Reshaping a minibinder against a response regulator

A protein surface that mixes oily and charged side chains poses a chemical problem: a binder must shield the oily ones from water without leaving nearby charges buried and unpaired. The target here, a response regulator transcription factor from Comamonadaceae (possibly just one domain of it), offered such a surface across loops and helices. All structures and binding effects below were computed and may be mistaken.

Target sequence: MRPSREGLLAVDVLLVEDLRNVQAAMVDMLHGLGDYRVVATISTEAEALAWLDQHPGAWGLAVIDLVLDQGSGMSVIMRCRKTAPDARVVVFSNFVSPVIRAHCLKLGADAAFDKNSELSEFAEYCAHLSPHAKRPQPSA

Starting binder, 68 residues: MRFEDLPPAIQRAIREKVRDFKAAGPGATLEEKKAFVERAGAELKRRFRLDDDDGTAVLLNLIRFVRQ

In silico complex, binder last:
Amino acid sequence: MRPSREGLLAVDVLLVEDLRNVQAAMVDMLHGLGDYRVVATISTEAEALAWLDQHPGAWGLAVIDLVLDQGSGMSVIMRCRKTAPDARVVVFSNFVSPVIRAHCLKLGADAAFDKNSELSEFAEYCAHLSPHAKRPQPSA
Amino acid sequence: MRFEDLPPAIQRAIREKVRDFKAAGPGATLEEKKAFVERAGAELKRRFRLDDDDGTAVLLNLIRFVRQ
Repeated sequence: MRPSREGLLAVDVLLVEDLRNVQAAMVDMLHGLGDYRVVATISTEAEALAWLDQHPGAWGLAVIDLVLDQGSGMSVIMRCRKTAPDARVVVFSNFVSPVIRAHCLKLGADAAFDKNSELSEFAEYCAHLSPHAKRPQPSA
Repeated sequence: MRFEDLPPAIQRAIREKVRDFKAAGPGATLEEKKAFVERAGAELKRRFRLDDDDGTAVLLNLIRFVRQ
């Protein structure tokens, strides 16, 4: 039995998003949705891959924008699954379509939501996830 | 897949589509950008007979260049 310093179990979140004002809004939203602690806000593919390699298993949720000014979120999905096979990986991007969602799931994402039309679905997913985050065998 | 890894003919087609889109209407809405990406992506997938993986790479690169 090893509770956190304040007796709360928080899910550590990696946020991959290149726009700073979107990063700030996402951090605020995640903190309001549950016991989430954003431990990294990363703007590029190269930074995300390096961070993941340095912190294997050190996070429970990744929230990934597919389109980054430098690089692609698709590579980040694959590296997330490689470095933390039991953690949750969620795509949240402006351009999710049925084709792109299917591809993200094939690469190992647990869910994909369009920022413009599926904000409520993203929020509900994260709210339901918080008490059970970082579970082995995430749903297919 | 990075843009630079796509065949040069596909790279040119992507750049031409984005250029024509931006020239036709400065200040496009998000909905207009999404419609363009879906239409142009489907057209390029058909034109170059791309499988799903390459078709997705084209879509993501169209999004990257039109997002500005």

Each trial made one or two swaps in the template, meaning the best binder so far, and was compared with it. The starting design could not be placed reliably on the target, so its residues had no known contacts.

Trial 1 put arginine in place of Leu30, in the binder's second helix, and lysine in place of Arg67, in its third. Against the template, the pair was computed to be flat for binding. It added a positive charge and reshaped another, but the placement stayed uncertain.

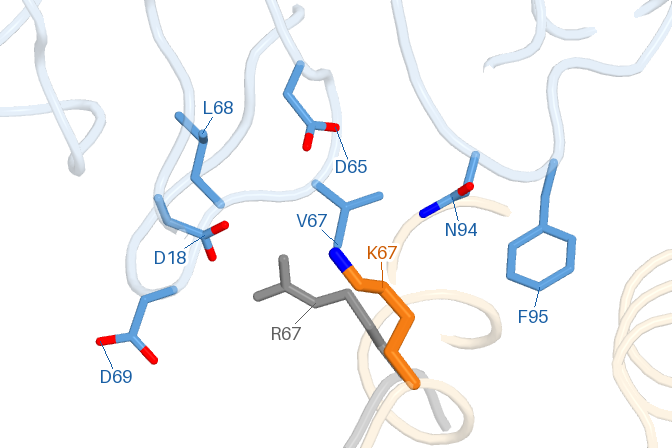
Lysine in place of binder Arg67, with target Asp18, Val67 and Asp69; close-ups show old side chains in gray, new ones in orange and target residues in blue. Dashes in these pictures mark polar contacts in a single prediction; a bond that most other predictions lack is treated as absent in the text.

Trial 2 examined lysine in place of Arg64 and asparagine in place of Arg67, both in the third helix. Predicted binding was essentially unaffected. With no dependable pose, this said little about whether either arginine could be useful.

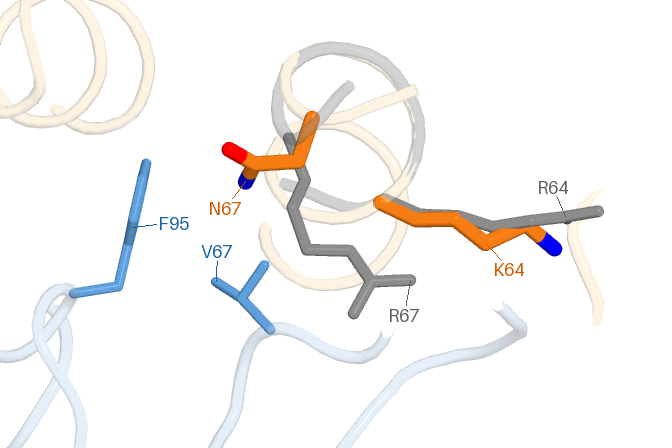
Lysine at binder position 64 and asparagine at 67, with target Val67 and Phe95, the old binder overlaid on the new pose.

Trial 3 put methionine in place of Lys34 and leucine in place of Glu38, making two charged positions in the second helix oily. According to the prediction, the binder became worse at holding the target. No trustworthy contacts emerged to explain why.

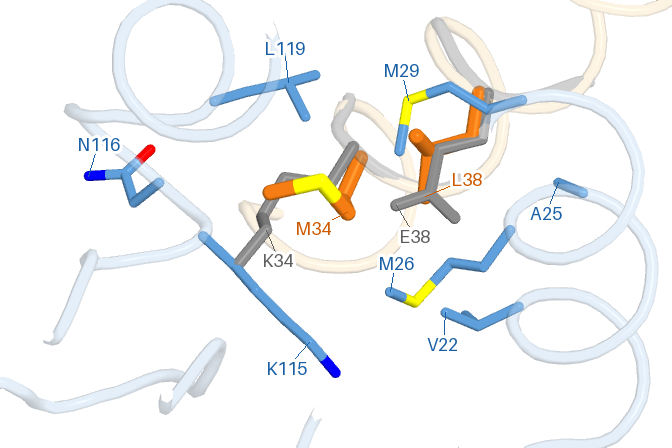
Methionine at binder position 34 and leucine at 38, with target Met26, Met29 and Asn116, the old binder overlaid on the new pose.

Trial 4 combined threonine in place of Asp53, early in the third helix, with lysine in place of Arg67. The computed result was flat for binding. Removing this negative charge left the pose unresolved.

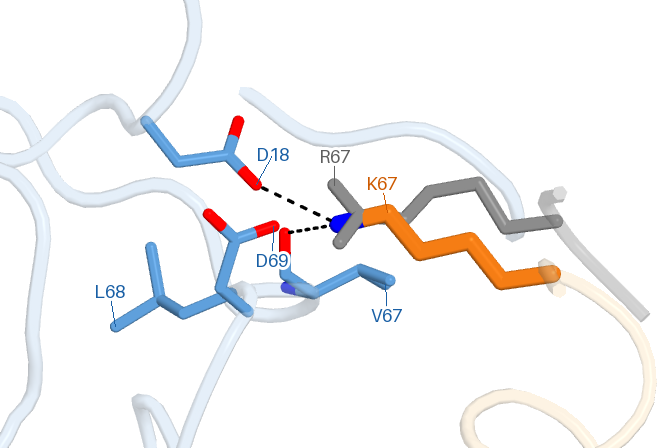
Lysine in place of binder Arg67, with target Asp18, Val67 and Asp69.

Trial 5 examined glutamate in place of Asp53 and phenylalanine in place of Leu59, enlarging two third-helix side chains. Modelled binding was about unchanged, and the binder still had no clear seat.

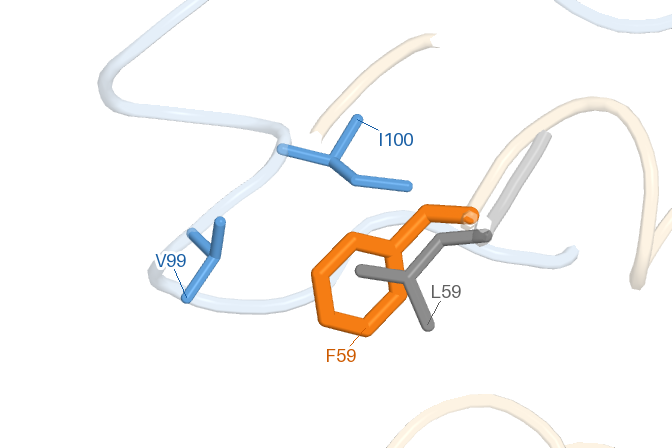
Phenylalanine in place of binder Leu59, with target Val99 and Ile100.

Trial 6 put asparagine in place of Thr56, in the third helix. The prediction made the binder worse at holding the target. Its pose remained doubtful, but asparagine is more polar than threonine, so this position may have preferred something oilier.

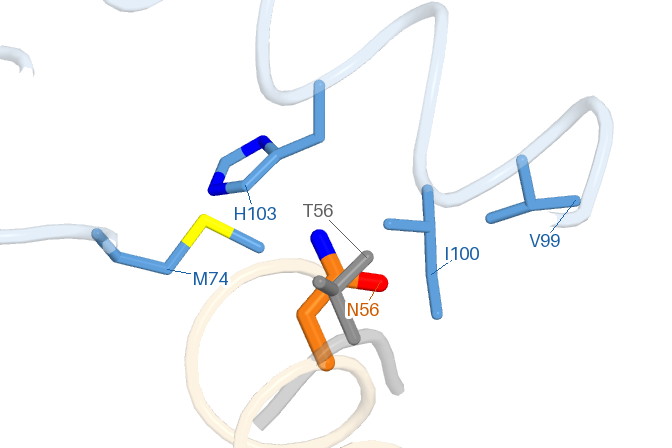
Asparagine in place of binder Thr56, with target Met74, Ile100 and His103.

Trial 7 put asparagine in place of Val37, in the second helix, and valine in place of Leu59. Together they were computed to be negative for binding. Both removed nonpolar surface, a plausible cause, though no reliable pose supported that reading.

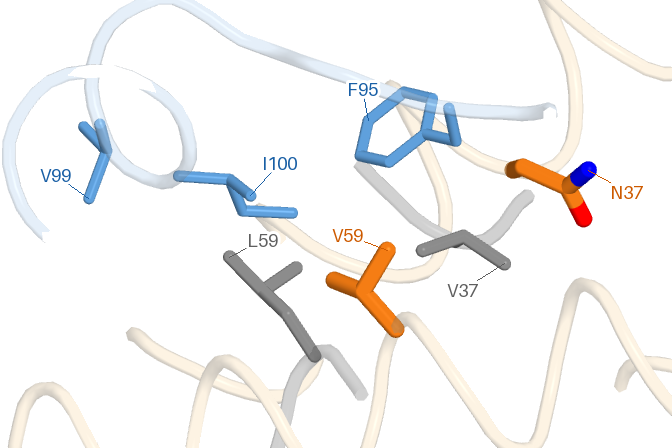
Asparagine at binder position 37 and valine at 59, with target Phe95, Val99 and Ile100.

Trial 8 examined asparagine in place of Arg64 and alanine in place of Arg67. Predicted binding was diminished. The pose was again uncertain, but unlike trial 2, this left neither position long or positive, which may have mattered.

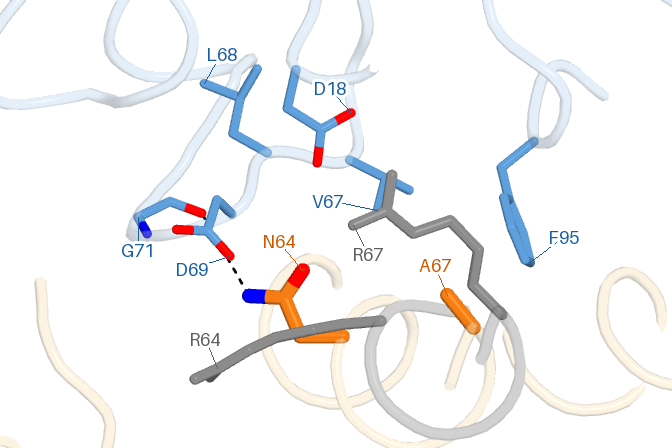
Asparagine at binder position 64 and alanine at 67, with target Asp18, Val67 and Asp69.

Trial 9 put arginine in place of Glu38, reversing its charge, and glutamate in place of Asp53. According to the prediction, the binder held the target less well. There were no dependable contacts to account for the loss.

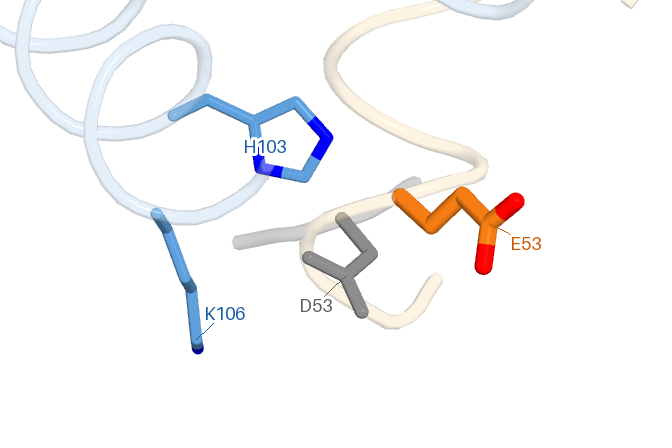
Glutamate in place of binder Asp53, with target His103 and Lys106.

Trial 10 tested glutamate in place of Asp53 alone. It was computed to be flat for binding, and the glutamate made no lasting contact with the target. This pointed to Arg38 as the likelier liability in trial 9. The starting design remained the template.

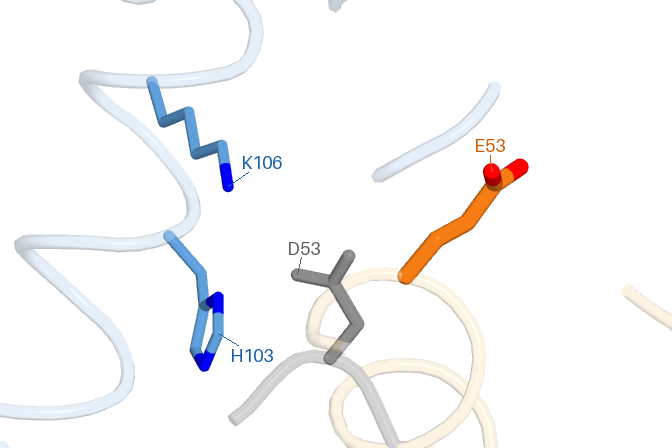
Glutamate in place of binder Asp53, with target His103 and Lys106.

Trial 11 examined glutamine in place of Glu38 and valine in place of Thr56, neither of which had known contacts. Predicted binding was greatly enhanced, and the pair became part of the template. The binder now had a credible pose, with Val56 resting against the target's His103 and Gln38 making no consistent contact. Valine resembles threonine with a methyl replacing the hydroxyl, so it probably cost less to bury. That fitted asparagine's poor showing there, although the two swaps were never separated.

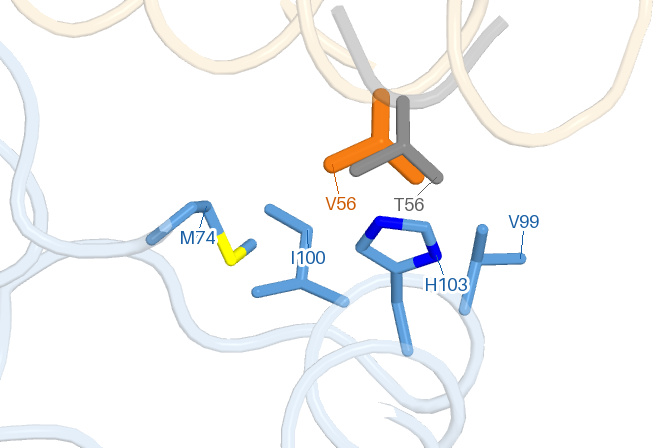
Valine in place of binder Thr56, with target Met74, Ile100 and His103.

Trial 12 put isoleucine in place of Val37, which grazed the target's Phe95, and asparagine in place of Gln38, which had no regular partner. According to the prediction, the binder became better at holding the target, and both swaps were kept. Ile37 now packed against Phe95, while Asn38 just brushed the target's Ser97. Isoleucine's extra carbon may have closed a gap beside the ring, but asparagine could also have contributed.

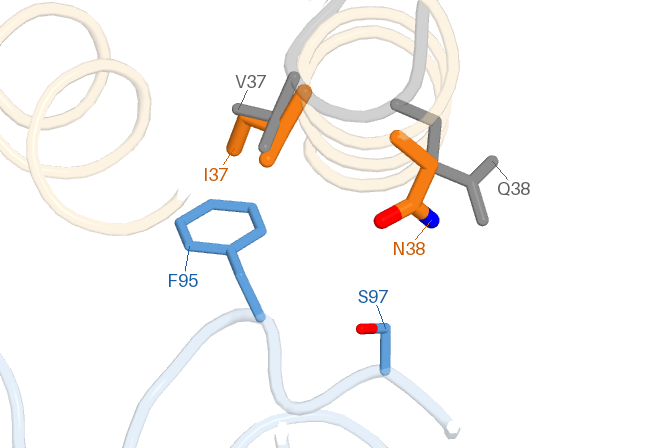
Isoleucine at binder position 37 and asparagine at 38, with target Phe95 and Ser97.

Trial 13 put phenylalanine in place of Ile37, which lay against the target's Phe95. The computed outcome was flat for binding, so isoleucine stayed. The new ring also met Phe95. Elsewhere, the target's Asp69 gained packing from binder Arg64, a salt bridge from Arg67 and a hydrogen bond from Gln68, while Arg67 stopped packing on the target's Val67. Those shifts may have cancelled out, or isoleucine may already have been large enough.

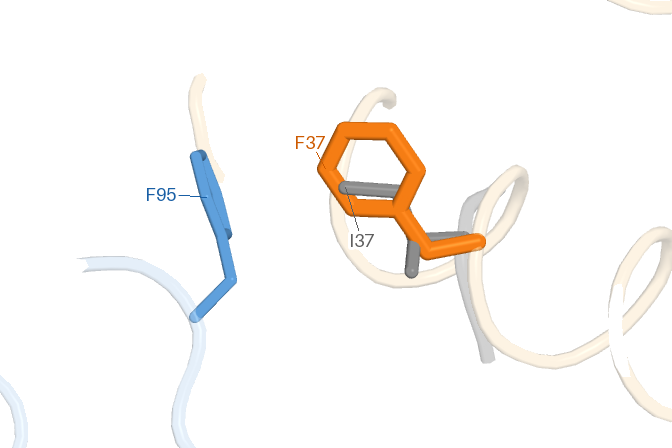
Phenylalanine in place of binder Ile37, with target Phe95.

Trial 14 examined tyrosine in place of Arg67. This arginine formed a salt bridge with the target's Asp18, hydrogen-bonded to the backbone of the target's Val67 and packed against that same residue. Predicted binding was sharply diminished, and the pose became unreliable. A rigid, neutral ring probably could not replace a flexible, charged chain doing three jobs. The milder results of earlier swaps here may have reflected a template with no settled pose to lose.

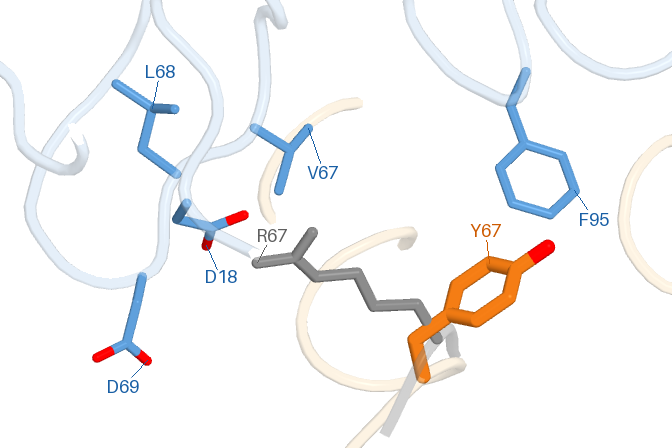
Tyrosine in place of binder Arg67, with target Asp18, Val67 and Asp69, the variant overlaid on the earlier pose.

Trial 15 put arginine in place of Asn38 and tyrosine in place of Asp52, in the third helix. The old residues lightly touched the target's Ser97 and His103, respectively. The prediction made the binder far worse at holding the target, and it could no longer be placed reliably. Either larger side chain might have crowded the rim of the interface, though Arg38 had also featured in the setback of trial 9.

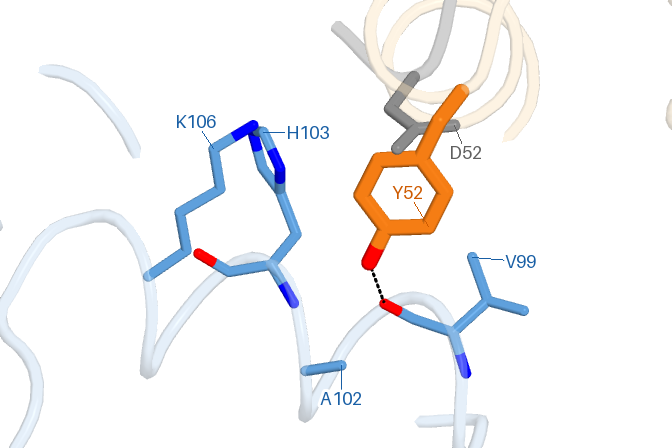
Tyrosine in place of binder Asp52, with target Val99, His103 and Lys106.

Trial 16 put glutamine in place of Lys34, which packed on the target's Phe95. The swap was computed to be positive for binding and joined the template. Gln34 kept that contact, and binder Leu60 gained packing on the target's Val67. A neutral amide may have suited the ring's edge and let the binder settle, but the contacts did not fully explain the gain. Neutral methionine, paired with Leu38, had not helped in trial 3.

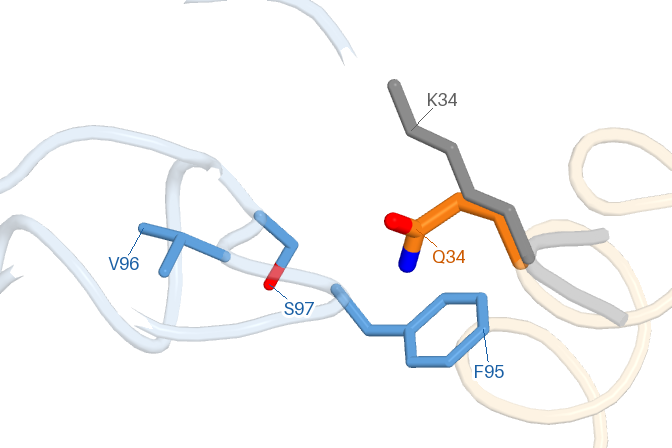
Glutamine in place of binder Lys34, with target Phe95, Val96 and Ser97.

Trial 17 examined arginine in place of Lys33, a second-helix residue against the target's Phe95, and threonine in place of Asp52, which skimmed the target's His103. Modelled binding was diminished, so neither was kept. Both new residues made the same contacts as the old, leaving the loss unexplained.

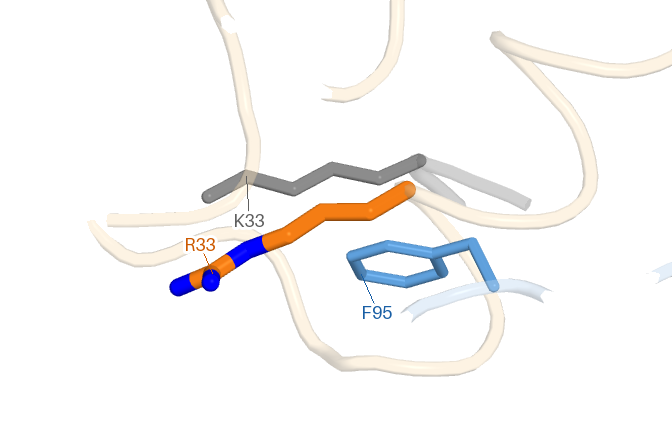
Arginine in place of binder Lys33, with target Phe95.

The best design overall came from trial 16 and carried Gln34, Ile37, Asn38 and Val56. It was predicted to bind far better than the starting design, with a confidently modelled interface.

Final binder: MRFEDLPPAIQRAIREKVRDFKAAGPGATLEEKQAFINRAGAELKRRFRLDDDDGVAVLLNLIRFVRQ

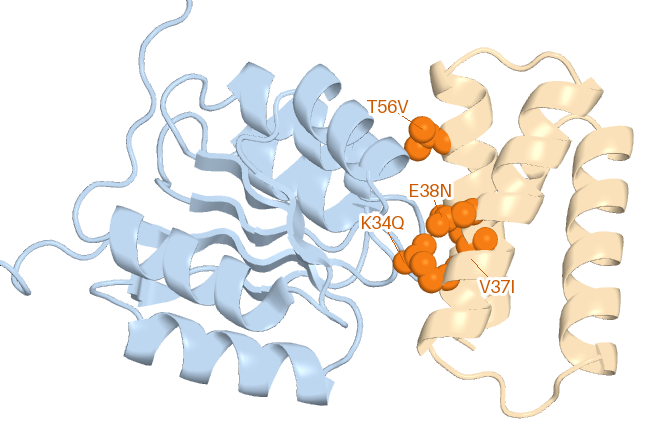
The whole final complex, with the target in pale blue, the binder in pale orange and side chains that differ from the start as orange spheres.

The predictions favored a binder that surrounded the target's Phe95, using Leu30, Lys33, Gln34, Ile37 and Ile63. Position 37 suited a sizeable nonpolar side chain, and position 34 did better with glutamine than lysine. Along the third helix, oily side chains carried the interface: Val56 on the target's His103, Leu59 on its Ile100, and Leu60 on its Leu66, Val67 and Met74. Charged residues flanked them, with binder Asp53 pairing with the target's Lys106, Arg64 packing on the target's Val67, and Arg67 reaching the target's Asp18. Position 38 fared best with a neutral amide.

The predictions argued most directly against tyrosine at binder position 67 and asparagine at 56. On the weaker evidence of paired swaps, they also discouraged arginine at 38, replacing Asp52 and stripping nonpolar surface from positions 37 and 59.